The target is an oxidoreductase from Mycobacteriaceae, possibly just one domain of it.

Target sequence: MEADATPESVPVEKLHSGDPITDCGQRYIVLESKALSDCVVLELESRVDHHLQVIEKSFPAGYQVDRAHHRIL

Starting nanobody (VHH), numbered sequentially along the chain: ELQLVESGGGLVQAGGSLTVSCAASGRSISDYTLGWSRQAPGKERELVAVIFGAGTTLYADTVKGRFTISRDNAKNTLYLQMNSLKPEDTAMYYCAAELYGDDVEEYWGQGTQVTVSG

The predicted pose of the binder on its target:
Amino acid sequence: MEADATPESVPVEKLHSGDPITDCGQRYIVLESKALSDCVVLELESRVDHHLQVIEKSFPAGYQVDRAHHRIL
Amino acid sequence: ELQLVESGGGLVQAGGSLTVSCAASGRSISDYTLGWSRQAPGKERELVAVIFGAGTTLYADTVKGRFTISRDNAKNTLYLQMNSLKPEDTAMYYCAAELYGDDVEEYWGQGTQVTVSG
Repeated sequence: MEADATPESVPVEKLHSGDPITDCGQRYIVLESKALSDCVVLELESRVDHHLQVIEKSFPAGYQVDRAHHRIL
Repeated sequence: ELQLVESGGGLVQAGGSLTVSCAASGRSISDYTLGWSRQAPGKERELVAVIFGAGTTLYADTVKGRFTISRDNAKNTLYLQMNSLKPEDTAMYYCAAELYGDDVEEYWGQGTQVTVSG
């Protein structure tokens, strides 16, 4: 129950909606994930400078991001 | 600092409906990811529903089609509409708020008891 958010490196194929991730120093929440044969398309929620954005990114299969442990999801 | 207070719990017959509310104070909820979790006696807390800042929702498989999460940013309040209630829905229901971006924040309420009989 502590706020220990030790992130783990995970491939994008293993991400689920609600996962808090970091990629290249930016924090996102995964909203949706679509696995294609050799890539994963993610819809991401970002809060840069307190401005909520929704963006879409495509990643090659096996691409690694850091996933934090969620305490409410 | 964000404070969360749940209300609206009670005793309801199986098949019935109930709305629980979570009133927030101290700060606006409009940018937060908000959620409901529940804990039955002797069980681990489980996620029930989430509404993200952008409005996308996520539900546990056990409640899909029966429960609806919503937010009213003008009233600074989160809701959970529970329909077709079953005895296995009996639990303490907690609301929570999270930010994950430039800031990382997490807040929980004290919970409201929902008891489904019959």

All structures and effects here are computed rather than measured, and each outcome rests on how a model rates the interface it predicts.

## Mutant 1: Tyr100Gly

What happens when Tyr100Gly removes an aromatic side chain from the binder's CDR3?

Predicted binding is weaker, and the starting design remains the parent. Tyr100 lies against target Pro20, Ile21, Arg27, Tyr28, Ile29 and Ala68, and it hydrogen bonds to Thr22. With glycine there, the model cannot place the binder reliably. The ring probably acts as an anchor, covering a largely nonpolar patch while offering a polar tip.

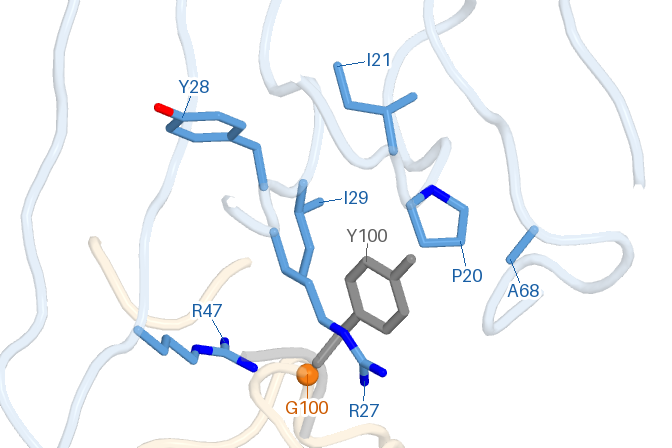
Tyr100Gly, with the old side chain gray, the new residue orange and target residues, including Pro20, Tyr28 and Ile29, blue. Only one of the repeated predictions is pictured each time, with dashes for its possible hydrogen bonds; some don't hold up in repeat predictions, and the text doesn't count them.

## Mutant 2: Asp31Thr

How does CDR1 respond to losing a negative charge through Asp31Thr?

The mutation is predicted to boost binding, and this mutant becomes the parent. Asp31 meets target Arg47 only through a backbone hydrogen bond. Threonine bonds to Arg47 with its side chain and rests against both that residue and target Leu52. Its hydroxyl and methyl groups seem to suit this mixed surface, even though binder Phe52 loses touch with target Leu73.

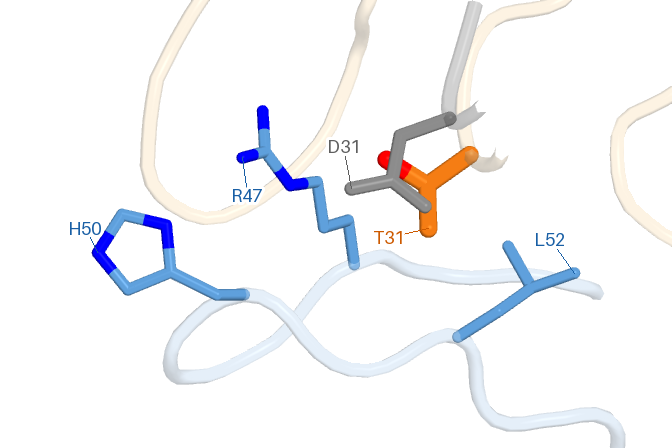
Asp31Thr beside target Arg47, His50 and Leu52.

## Mutant 3: Gly53Ala

What does the added methyl group of Gly53Ala do in CDR2?

The mutant underperforms its parent in silico and is dropped. Gly53 makes a backbone hydrogen bond to target Glu45, whereas alanine touches target Leu52 instead. Binder Thr31 keeps only a backbone bond to target Arg47, and binder Asp102 loses its backbone pairing with that residue. Even a methyl group may be enough to shift the loop.

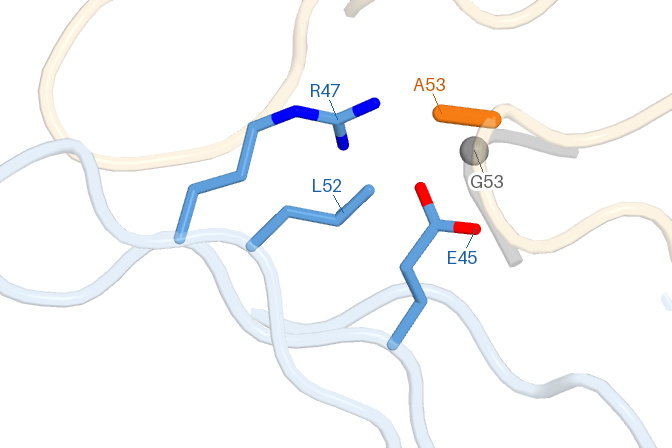
Gly53Ala with target Glu45, Arg47 and Leu52.

## Mutant 4: Phe52Leu + Thr56Val

How does the binder fare with two aliphatic replacements in CDR2, Phe52Leu + Thr56Val?

It is predicted to bind better, and both mutations pass into the parent. Leucine keeps the phenylalanine's contacts with target Gly18, Ile29 and Leu31. Thr56 has no lasting partner, but valine reaches target Leu31, as binder Ala54 now does too. Exchanging a hydroxyl for a methyl plausibly completes a hydrophobic cluster around Leu31, although neither mutation is tested alone.

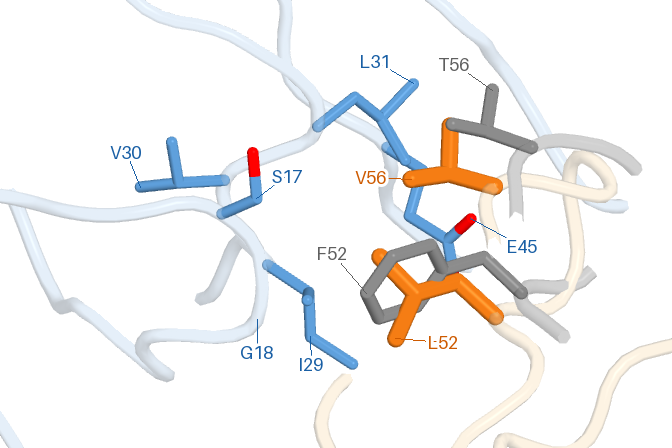
Phe52Leu + Thr56Val near target Gly18, Ile29 and Leu31.

## Mutant 5: Val56Ile + Asp102Glu

What if Val56Ile + Asp102Glu adds a carbon to one side chain in CDR2 and another in CDR3?

By the model, this mutant is less likely to bind, so the parent stays. Ile56 still meets target Leu31 and extends to Glu32. In the parent, Asp102 nestles against target Arg47, forming a salt bridge and a backbone pairing, and hydrogen bonds to the backbone of Asp49 and His50. Glutamate trades all this for a backbone bond to target Arg27 and sits near the like-charged Asp49.

Binder Thr31 also loses its side-chain hold on Arg47, while binder Glu106 gains a salt bridge to target Arg71. The disrupted Arg47 network is a plausible cause, but the two mutations cannot be separated.

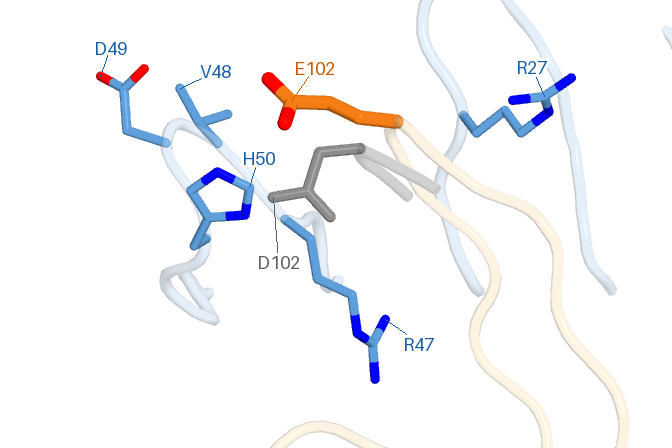
Asp102Glu with target Arg27, Arg47, Asp49 and His50.

## Mutant 6: Val56Met

How does a long, flexible side chain compare with valine in Val56Met?

It is predicted to diminish binding, and valine is retained. Methionine touches target Glu32 as well as Leu31, but binder Leu52 comes away from target Gly18 and Leu31, and binder Thr31 no longer leans on target Arg47. The extra reach appears to cost the neighboring residues their fit.

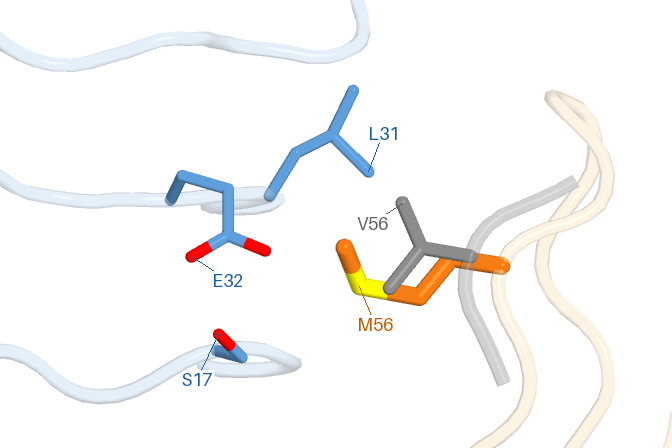
Val56Met beside target Ser17, Leu31 and Glu32.

## Mutant 7: Asp102Ile

What follows when Asp102Ile makes an acidic CDR3 position hydrophobic?

The mutant is predicted to bind worse and is set aside. Isoleucine makes only a backbone hydrogen bond to target Arg27, giving up the aspartate's links to Arg47, Asp49 and His50. Binder Thr31 again falls back to a backbone bond with Arg47. Since glutamate loses the same links, this site probably favors both the polarity and the short reach of aspartate.

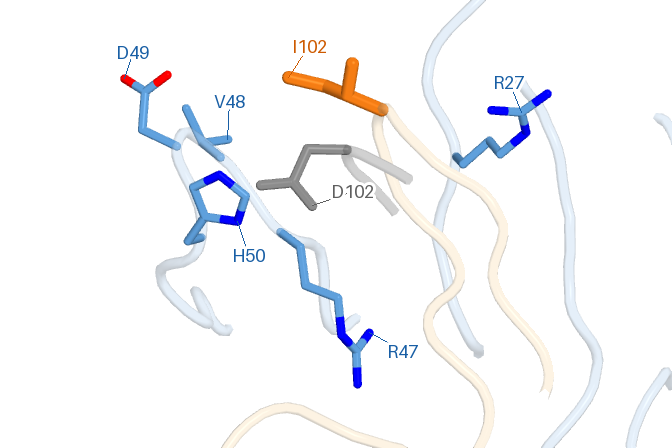
Asp102Ile among target Arg27, Arg47, Asp49 and His50.

## Mutant 8: Tyr100Asp

What is the effect of Tyr100Asp, which puts an acid near target Arg27?

Predicted binding is far weaker, and the parent keeps its tyrosine. Aspartate forms a salt bridge with target Arg27, but the ring's broad contacts and its hydrogen bond to target Thr22 disappear. Binder Thr31 and Asp102 also lose contacts with target Arg47. Together with the glycine mutant, this suggests that covering the patch matters more than pairing a charge beside it.

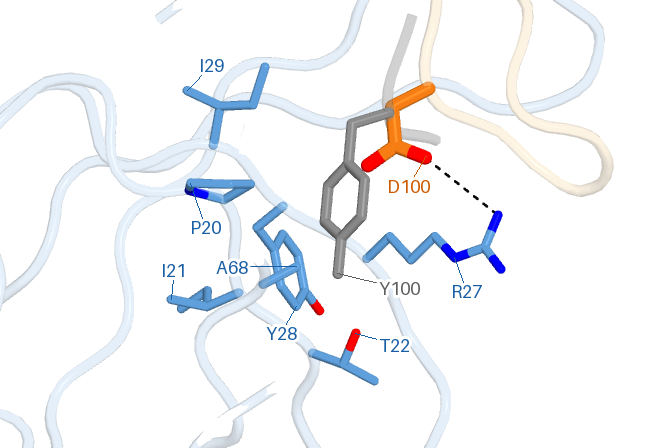
Tyr100Asp with target Pro20, Thr22, Arg27, Tyr28 and Ile29.

## Mutant 9: Thr33His + Asp103Met

How does Thr33His + Asp103Met play out at two lightly engaged positions in CDR1 and CDR3?

The pair is predicted to diminish binding sharply and is not carried forward. Thr33 only grazes target Ile29, Glu45 and Leu73, while histidine presses against Ile29 and hydrogen bonds to Glu45. Asp103 brushes target Arg27, and methionine finds no consistent partner.

Elsewhere, binder Thr31, Ala96 and Tyr100 lose their packing with target Arg47, Ile72 and Ile21, respectively. The bulkier histidine may gain its contacts by wedging the surfaces apart, though a contribution from Met103 cannot be excluded.

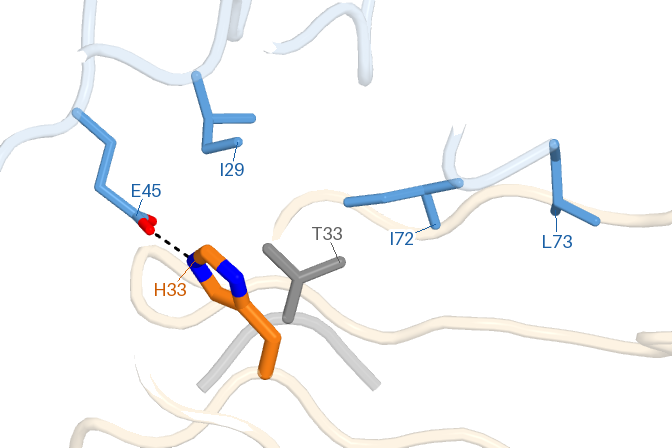
Thr33His facing target Ile29, Glu45, Ile72 and Leu73.

## Mutant 10: Gly53Asp

What does a charged side chain bring to CDR2 in Gly53Asp?

The model rates this mutant as far less likely to bind, so glycine stays. No dependable binding arrangement emerges, which leaves the new contacts unknown. In the parent, the Gly53 backbone bonds to target Glu45. An aspartate would presumably crowd that spot, as alanine may, and add repulsion between two acids.

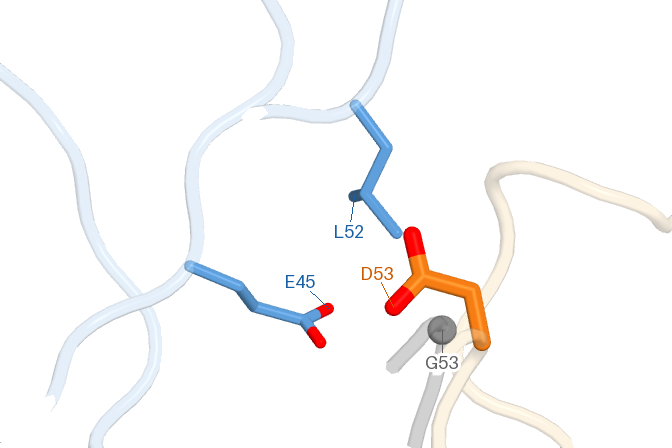
Gly53Asp laid onto the parent's pose, with target Glu45 and Leu52.

## Mutant 11: Tyr32Glu

What happens when Tyr32Glu places a CDR1 acid within reach of target Arg47?

The mutant underperforms in silico, leaving the parent unchanged. Tyrosine only skims Arg47, and glutamate forms a salt bridge with it. However, the side chains of binder Thr31 and Leu99 lose their contacts with that arginine, which now meets binder Tyr100. The new charge pair may draw Arg47 out of a more favorable arrangement.

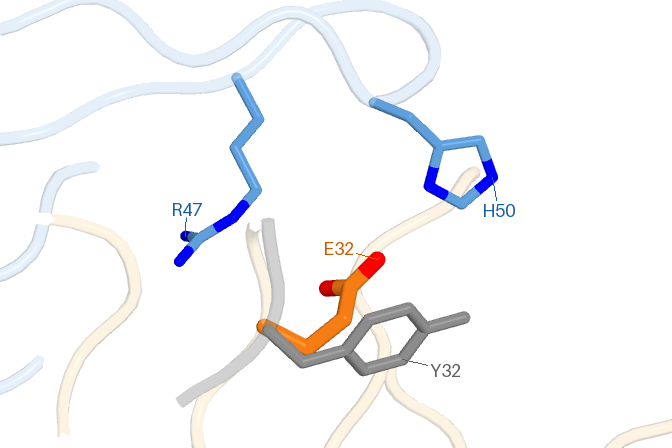
Tyr32Glu next to target Arg47 and His50.

## Mutant 12: Leu99Tyr

How does an aromatic ring from Leu99Tyr affect CDR3?

Predicted binding is stronger, making this the new parent. Leucine touches only target Arg47. Tyrosine keeps that contact, lies against target His50 and hydrogen bonds to its backbone. Binder Arg27 and Thr31 also gather around His50.

There are losses too: Thr31 now holds Arg47 through a backbone bond alone, and binder Tyr100 leaves target Ala68. A longer side chain with a polar tip seems to repay these by engaging more of the His50 loop.

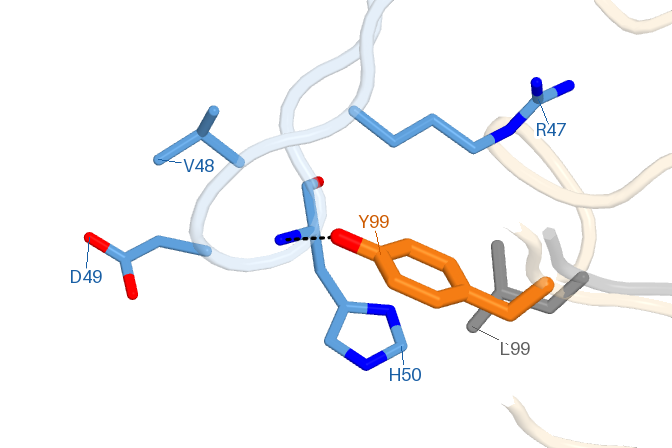
Leu99Tyr along target Arg47, Val48, Asp49 and His50.

## Mutant 13: Tyr99Asn

What changes with Tyr99Asn, a smaller polar residue at the same position?

This mutant is predicted to bind worse, and tyrosine remains. Asparagine touches target Arg47 but not His50. Binder Arg27 and Thr31 also let go of His50, and the Thr31 side chain returns to Arg47. Both leucine and asparagine miss His50, which suggests that reach matters and polarity alone is insufficient.

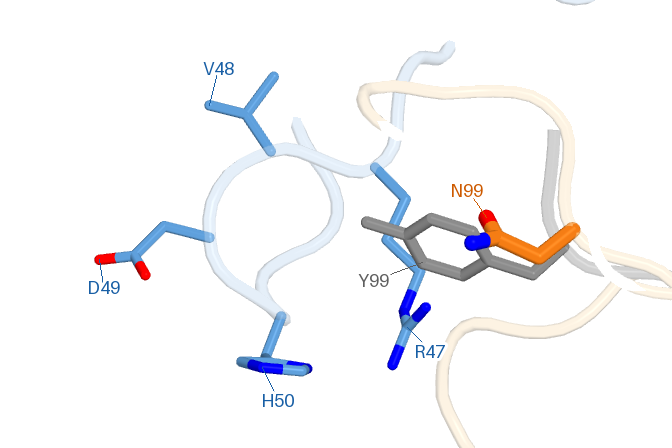
Tyr99Asn with the target segment from Arg47 to His50.

## Mutant 14: Arg27Leu

Does Arg27Leu, in the binder's CDR1, alter the prediction?

Predicted binding is about the same, and the parent is kept. The binder's arginine rests against target His50, whereas leucine makes no persistent contact with the target. That interaction appears dispensable, perhaps because other binder residues already surround the histidine.

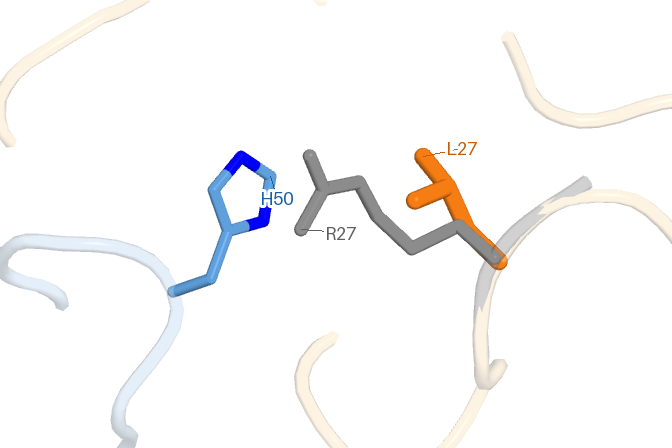
Binder Arg27Leu near target His50.

## Mutant 15: Thr33Ser + Leu58Ile

What comes of Thr33Ser + Leu58Ile, conservative changes in CDR1 and CDR2?

The mutant roughly matches the parent in silico and is not adopted. In this parent Thr33 sits against target Leu73, while the smaller serine only brushes Glu45, Arg47 and Leu73. Isoleucine preserves the contact of Leu58 with target Ser17. Both changes seem tolerated, although opposing effects could cancel.

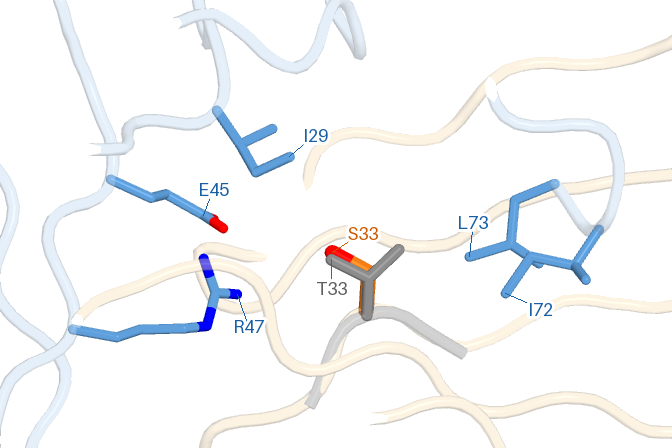
Thr33Ser with target Glu45, Arg47 and Leu73.

## Mutant 16: Asp103Gly

What happens when Asp103Gly removes an acidic side chain from CDR3?

By the model, the mutant is about as likely to bind as the parent, which stays. Both residues make only glancing contact with target Arg27. Binder Val104 gains a contact with target Arg71, and binder Glu106 loses one with Ile72. The aspartate apparently contributes little to the interface.

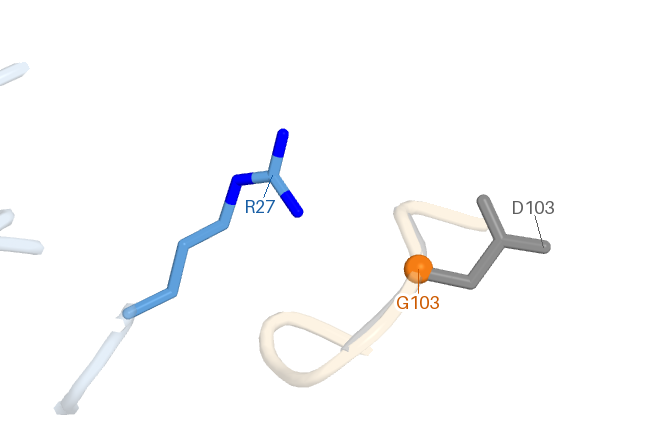
Asp103Gly beside target Arg27.

## Mutant 17: Thr31Arg

How does a long, positively charged side chain from Thr31Arg sit in CDR1?

The mutation is predicted to diminish binding, so threonine is kept. Thr31 fits against target His50, His51 and Leu52. Arginine retains the backbone bond to target Arg47 and adds a hydrogen bond to His50, but gives up His51 and Leu52. Binder Arg27, Tyr32 and Glu105 all lose their contacts with His50. A compact residue probably leaves room for these neighbors to share the histidine.

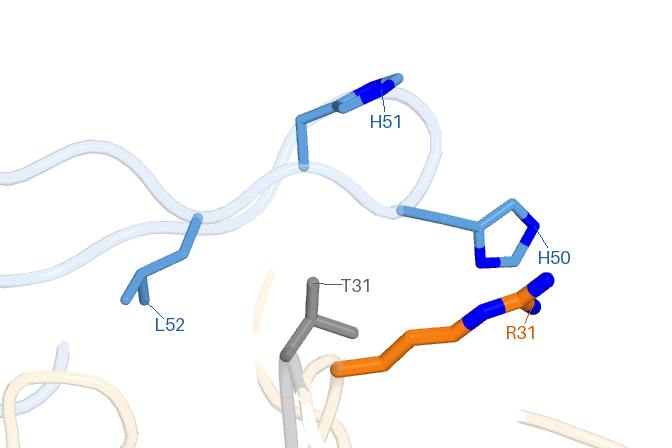
Thr31Arg with target His50, His51 and Leu52.

## Mutant 18: Asp103Glu

Does lengthening a CDR3 acid through Asp103Glu make a difference?

Predicted binding is essentially unchanged, and the parent stands. Glutamate, like aspartate, only skims target Arg27, and binder Glu106 loses its contact with target Ile72. As with glycine here, the result points to a permissive position at the edge of the interface.

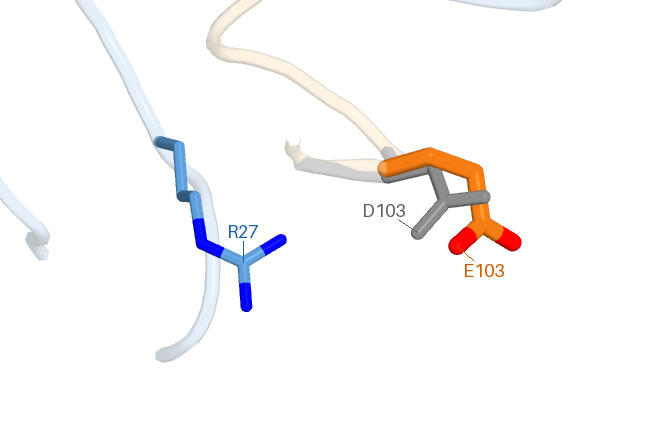
Asp103Glu near target Arg27.

## What the target wants

The best design overall is mutant 12, which carries Asp31Thr + Phe52Leu + Thr56Val + Leu99Tyr. It is predicted to bind far better than the starting nanobody, and the model is confident in its interface.

Final sequence: ELQLVESGGGLVQAGGSLTVSCAASGRSISTYTLGWSRQAPGKERELVAVILGAGVTLYADTVKGRFTISRDNAKNTLYLQMNSLKPEDTAMYYCAAEYYGDDVEEYWGQGTQVTVSG

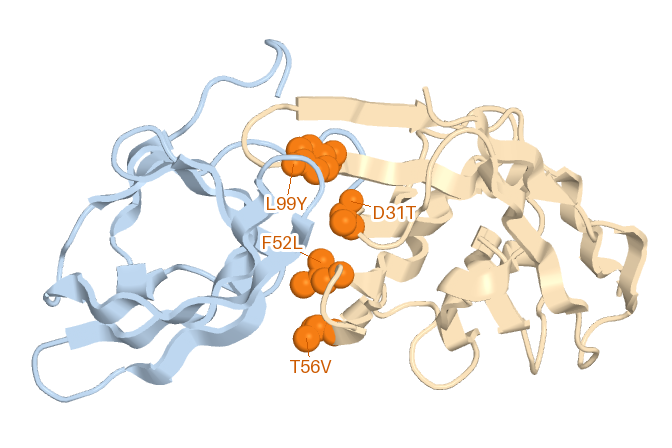
The whole final complex, with the target pale blue, the binder pale orange and the side chains that differ from the start as orange spheres.

The predictions favor a pair of tyrosines in CDR3. Tyr100 covers the target patch around Pro20, Tyr28 and Ile29 and bonds to Thr22, while Tyr99 spans target Arg47 and His50. That second region is also best served by a compact threonine at binder position 31 and a short aspartate at 102, which bonds to the target's backbone.

In CDR2, the model prefers glycine at 53, next to target Glu45, and modest aliphatic side chains around target Leu31, with binder Leu52 and Val56 favored as a pair. Binder Leu47, Val50, Ala96 and Trp108 provide a nonpolar surface for target Ile72 and Leu73, and binder Glu98 bonds to target His70, though no mutant tests these positions. Binder positions 27 and 103 appear more forgiving, as do 33 and 58 for conservative changes made together.

The predictions argue against shrinking either tyrosine, adding a side chain at 53, replacing Asp102, or placing longer residues at 31, 56 and possibly 33. They also disfavor acids at 32 and 100, even though each forms a salt bridge. On this target, a new contact has to be weighed against the contacts it displaces.